User: How does this 64-residue minibinder sit on its target, a putative HAD-superfamily hydrolase from Zymomonas?
Target: MNSSLQHIENWIFDLDNTLYPPDADLFTHIDKRMAYYISVKLNLPLEKSQKLQQDYYLKYGASLVGLYRYHNIDPYEYLAYVHNIEMNSLSPDLELRKSIENLPGRKWIFTNGDQPYAEQVLERRGLSGVFEGVFDIHSSQYRPKPDPSCYQLMLEKFQAEPEQSLFVDDMACNLLPAKDQGMTTVWVNHGLKGQDGHITEGHEKIDYEIYDVGSWLKEITA
Starting design: MDKLNLKFIRAFLKNYEAQKGKISVEKDEEDGYYYIKDKDGDELDRVKIEDLSEEEREKVEKLR

Advisor: All structures and binding outcomes here are computed predictions, not measurements. The binder's first helix rests L4, F8 and F12 on a patch around target Y36, Y37, V40 and Y81. Binder D38, D42 and D45 pair with the target's positively charged K32 and R33. From a loop, binder Q19 and K22 reach the target stretch between S39 and E47. This design is the parent sequence until a better one replaces it.

User: If I9W/D38Y is the only difference from the parent sequence, does binding stay the same?

Advisor: No, it is predicted to decrease. Binder I9 only grazes target Y36, while binder D38 forms a salt bridge with target K32. The variant cannot be placed reliably, so added bulk and lost charge are only possible causes.

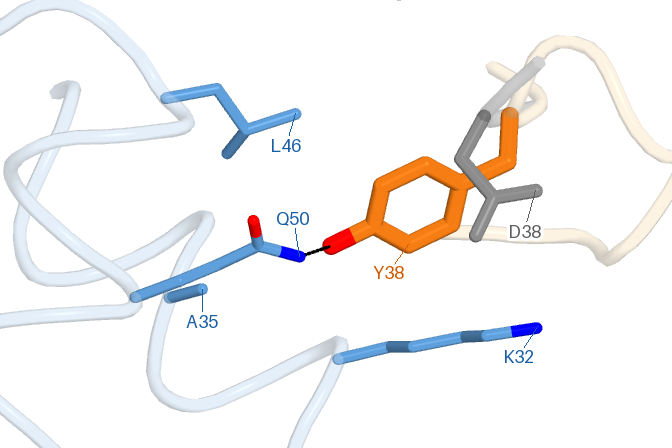
D38Y near target K32 and L46, with the old side chain gray, the new one orange and target residues blue. Dashes in these pictures mark polar contacts in a single prediction; the discussion ignores those that don't recur across predictions.

User: Is complex formation favoured or disfavoured by K7R/D45L?

Advisor: Neither, in the prediction, so the parent sequence stays. Binder R7 keeps the salt bridge to target E77. In the binder's third strand, L45 gives up aspartate's bonds to target R33 and Y81, but new backbone hydrogen bonds to those same residues may compensate.

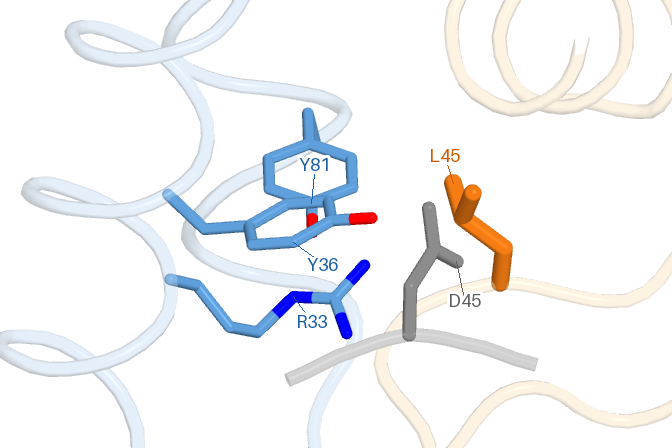
D45L beside target R33, Y36 and Y81.

User: What happens to affinity with D42T/R46P?

Advisor: Predicted affinity falls. Binder D42 and R46 pair with target K32 and E86 respectively, and the variant has no dependable pose. Proline lacks a backbone NH and may distort the third strand, though neither edit is tested alone.

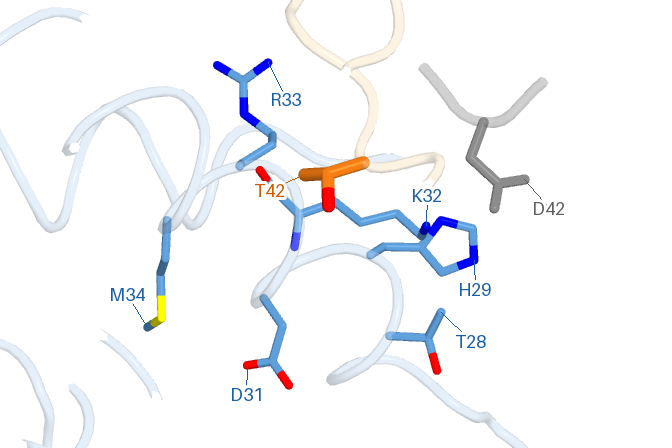
D42T, laid onto the parent sequence's pose, near target H29, K32 and R33.

User: Up, down or flat: how does L4M/F12V affect binding?

Advisor: Down, as modelled. In the first helix, binder L4 lies against target E77 and Y81, and binder F12 against target Y36. The new placement is uncertain, but valine is smaller than phenylalanine and less suited to helices, which may weaken this face.

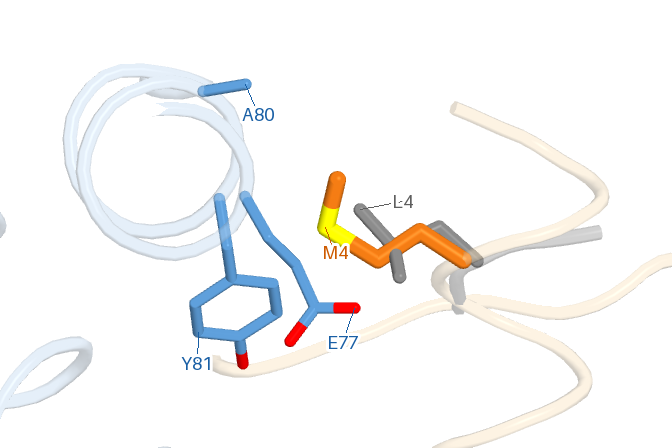
L4M beside target E77, A80 and Y81.

User: Does F8I/A18I reduce affinity?

Advisor: No, predicted affinity rises greatly, and both edits enter the parent sequence. Binder I8 keeps phenylalanine's contacts with target Y37, V40 and Y81, trading K41 and E77 for Y36. In the binder's loop, A18 has no steady partner, whereas I18 lies against target N43, L44 and P45. A better fit among the tyrosines and extra nonpolar contact from the loop could both contribute.

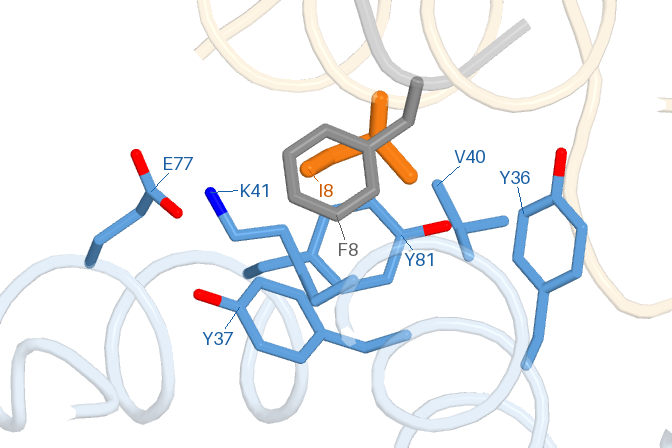
F8I among target Y36, Y37, V40 and Y81.

User: With N5Q/D38K as the only difference, is binding unchanged?

Advisor: No, it is expected to drop sharply. Binder position 5 exchanges target R33 and Y81 for a hydrogen bond to N84. Binder K38 meets target L46 instead of pairing with K32, and binder D45 loses its bridge to target R33. Reversing a charge beside these basic residues plausibly unsettles the area.

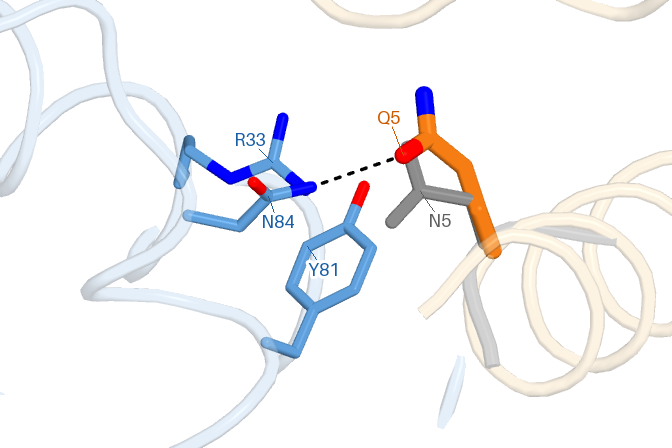
N5Q near target R33, Y81 and N84.

User: Does I8Q/Q19N favour or disfavour the complex?

Advisor: The complex is disfavoured in the prediction. Binder Q8 holds none of isoleucine's contacts steadily, and the pose shifts. Binder N19 still hydrogen-bonds to the backbone of target L46 and adds S39, so a polar side chain facing the hydrophobic patch at position 8 seems the likelier cause.

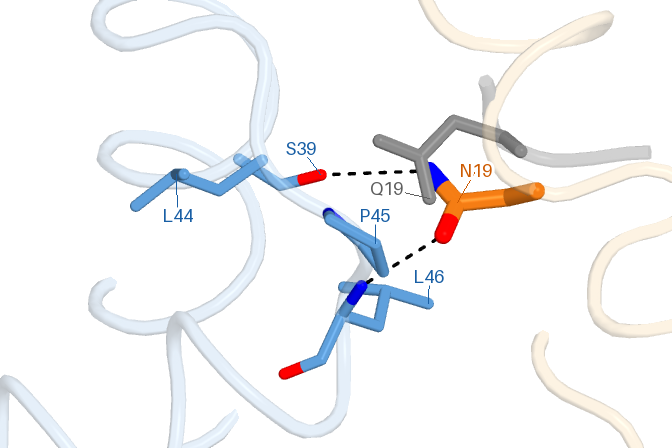
Q19N beside target S39, L44, P45 and L46.

User: How does affinity respond to L4A/N15S?

Advisor: Computed affinity falls steeply. Binder L4 covers target E77, A80 and Y81, while alanine scarcely reaches Y81. Binder position 15 only brushes the target either way, which suggests that lost packing at position 4 matters more.

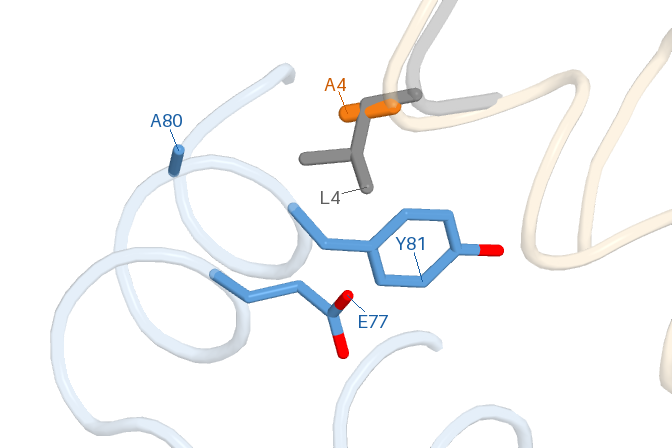
L4A beside target E77, A80 and Y81.

User: Is binding up, down or flat with Q19M/E43D?

Advisor: Far down, in the prediction. Binder Q19 hydrogen-bonds to the backbone of target L44 and L46. Methionine has no amide to do this and settles against target Y36, S39 and V40. Binder E43 has little contact to lose, so the missing amide is the stronger suspect.

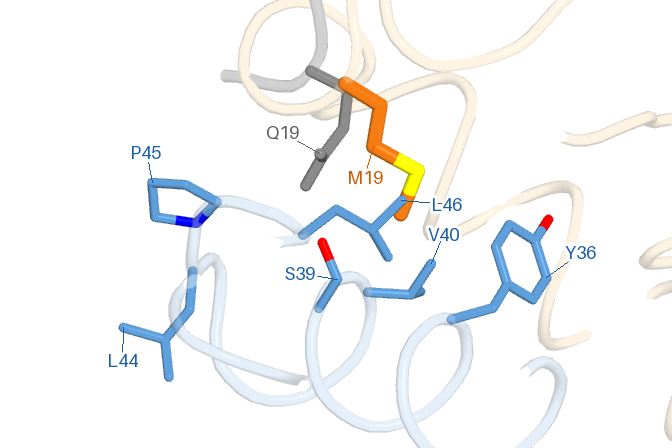
Q19M near target Y36, S39, V40, L44 and L46.

User: Does I9T/K22E lower affinity?

Advisor: No, modelled affinity increases, and both edits join the parent sequence. Binder position 9 still only skims target Y36. Binder E22 loses lysine's salt bridge to target E47, but rests on target P45 and L46 and hydrogen-bonds to the backbone of L46 and E47. These gains may outweigh repulsion from E47, although threonine could contribute too.

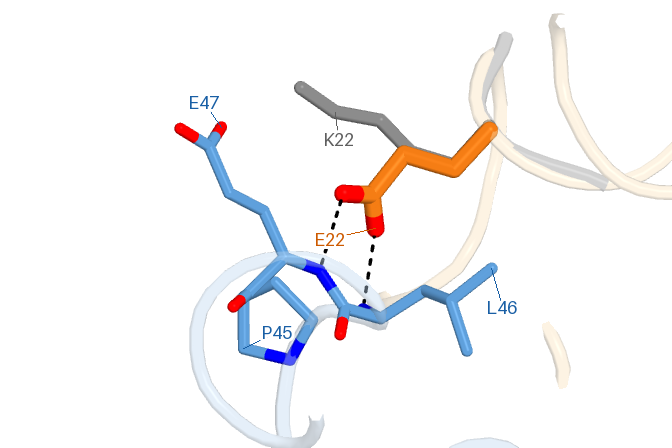
K22E beside target P45, L46 and E47.

User: If only E22Q/I36L is introduced, does binding remain the same?

Advisor: Yes, it is predicted to stay about level, and neither edit is kept. Binder Q22 removes the like-charge pairing with target E47, but loses the contact with target P45 and the hydrogen bond to L46. In the second strand, binder L36 meets target Y36 as isoleucine does, suggesting either aliphatic shape serves.

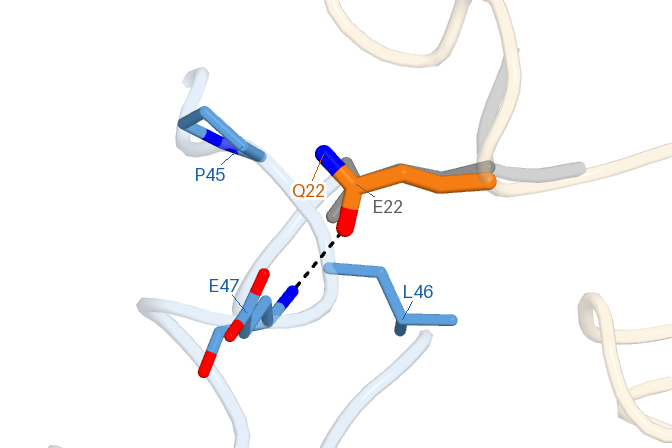
E22Q beside target P45, L46 and E47.

User: Is the complex favoured or disfavoured by L4F/I36E?

Advisor: Strongly disfavoured, as computed. Binder L4 fits against target E77, A80 and Y81, and binder I36 against target Y36. No trustworthy pose emerges for the variant. The ring may crowd the first site, or the charge may suit the second poorly.

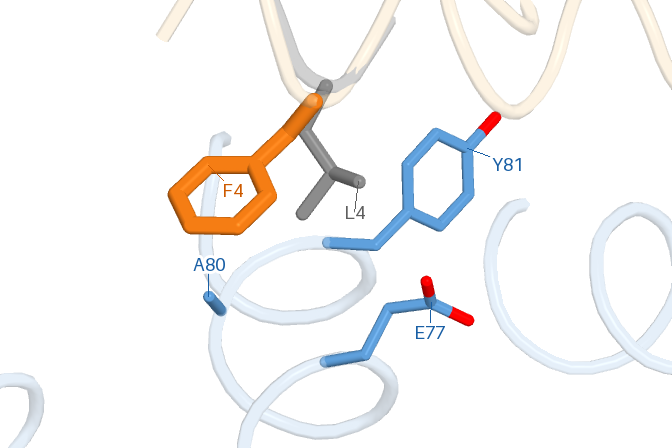
L4F beside target E77, A80 and Y81.

User: What does Q19N/D42N do to affinity?

Advisor: Predicted affinity holds roughly steady, leaving the parent sequence as it is. Binder N19 keeps a hydrogen bond to target S39 and adds one to the L46 backbone. Binder N42 still leans on target K32 without the salt bridge, so that charge appears dispensable.

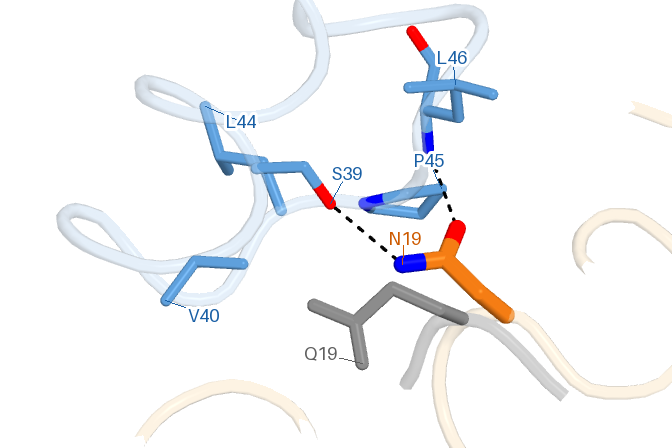
Q19N near target S39, V40 and L46.

User: Up, down or flat for N15M/L44F?

Advisor: Down by a wide margin, as modelled. Binder M15 replaces a hydrogen bond to target N43 with packing on S39, V40 and N43, while binder I18 loses its hold on target N43 and L44. Binder F44 keeps leucine's contacts and adds target L46. Methionine may disturb the loop's fit, but the edits are not separated.

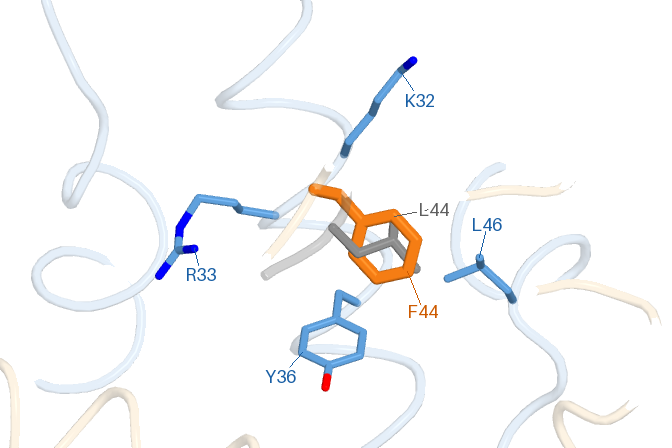
Binder L44F among target K32, R33, Y36 and L46.

User: Does E22Y/E43T weaken affinity?

Advisor: No, predicted affinity seems steady, and the edits are not carried forward. Binder Y22 lies against target P45 and E47 without glutamate's hydrogen bonds, while binder Q19 bonds to the nearby target backbone instead of S39, perhaps compensating. Binder T43 loses only glancing contacts.

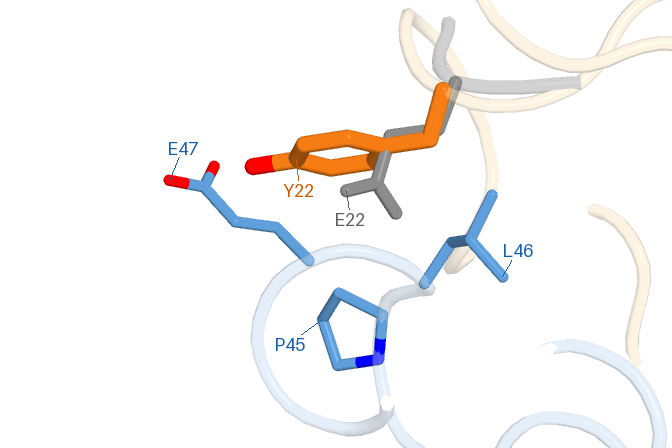
E22Y beside target P45, L46 and E47.

User: Would binding stay the same with just N15H/E22A?

Advisor: Yes, about the same in the prediction, so the parent sequence stands. Binder H15 touches target N43 without asparagine's hydrogen bond, and binder A22 hardly reaches target L46. Binder Q19 again moves to the backbone of target L44 and L46. Glutamate's contacts therefore seem replaceable, and the earlier gain may owe more to removing lysine or adding T9.

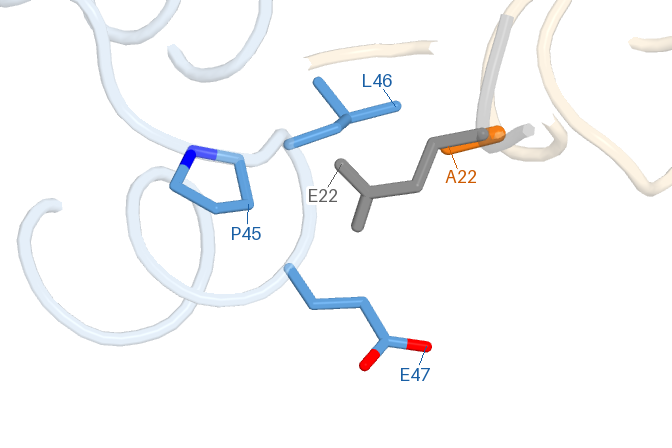
E22A beside target P45, L46 and E47.

User: Does I36T/D45Y favour or disfavour complex formation?

Advisor: It is predicted to disfavour it heavily. Binder T36 and Y45 both touch target Y36, but aspartate's bonds to target R33 and Y81 are gone. The D45L design loses those without a clear cost, so tyrosine's bulk or threonine's polarity is a likelier explanation.

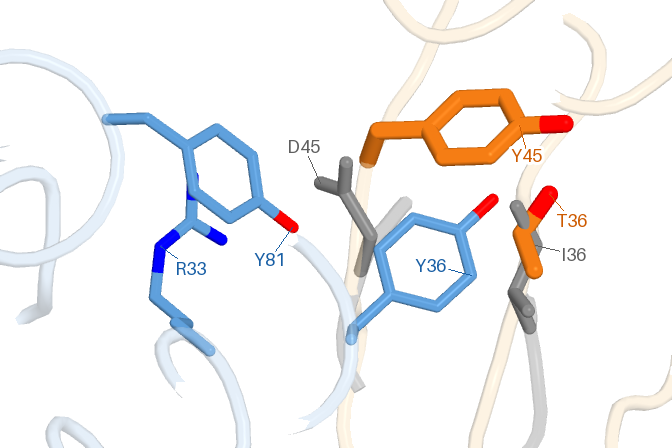
D45Y and I36T near target R33, Y36 and Y81.

User: What happens to affinity when I8V/L44Y is introduced?

Advisor: Computed affinity stays about level, and the edits are not kept. Binder V8 reaches target Y36, Y37, V40 and Y81, just as isoleucine does. Binder Y44 adds target L46 but loses the backbone hydrogen bond to target R33. A ring seems tolerable here, which casts further suspicion on methionine in N15M/L44F.

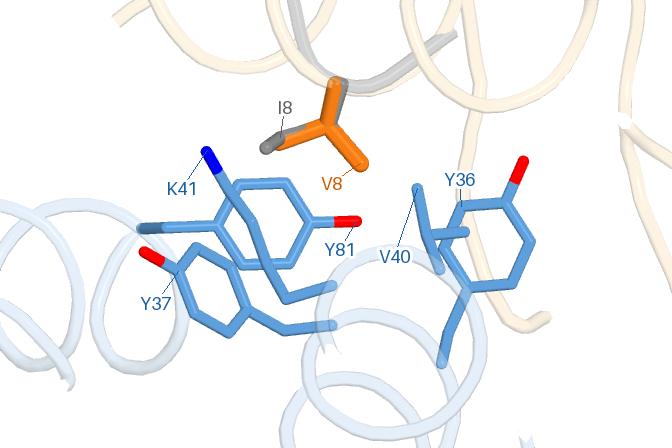
I8V among target Y36, Y37, V40 and Y81.

User: Which design is best overall?

Advisor: The one carrying F8I/I9T/A18I/K22E, which is predicted to bind far better than the start and has a confidently modelled interface.
Its sequence: MDKLNLKITRAFLKNYEIQKGEISVEKDEEDGYYYIKDKDGDELDRVKIEDLSEEEREKVEKLR

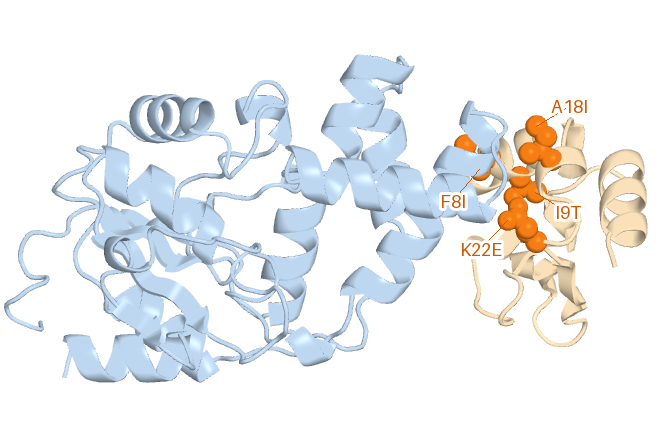
The whole final complex, with the target pale blue, the binder pale orange and side chains that differ from the start as orange spheres.

User: What does this target want from a binder?

Advisor: Because the edits come in pairs, preferences at single positions are inferences. The predictions favour a hydrophobic face over target Y36, Y37, V40 and Y81: leucine at binder position 4, isoleucine or valine at 8, phenylalanine at 12, and isoleucine or leucine at 36. In the binder's loop, they favour isoleucine at 18 against target N43 to P45, and glutamine or asparagine at 19 to hydrogen-bond with target S39 or the nearby backbone. They also favour keeping binder D38 opposite target K32. Binder position 22 accepts glutamate, glutamine, tyrosine or alanine, and the charges at 42 and 45 each appear negotiable.

The designs predicted to bind worse suggest what to avoid in the binder: a much smaller or larger residue at 4, a small one at 12, polar side chains at 8 or 36, methionine at 15 or 19, losing the acid at 38, tyrosine at 45, and proline in the third strand.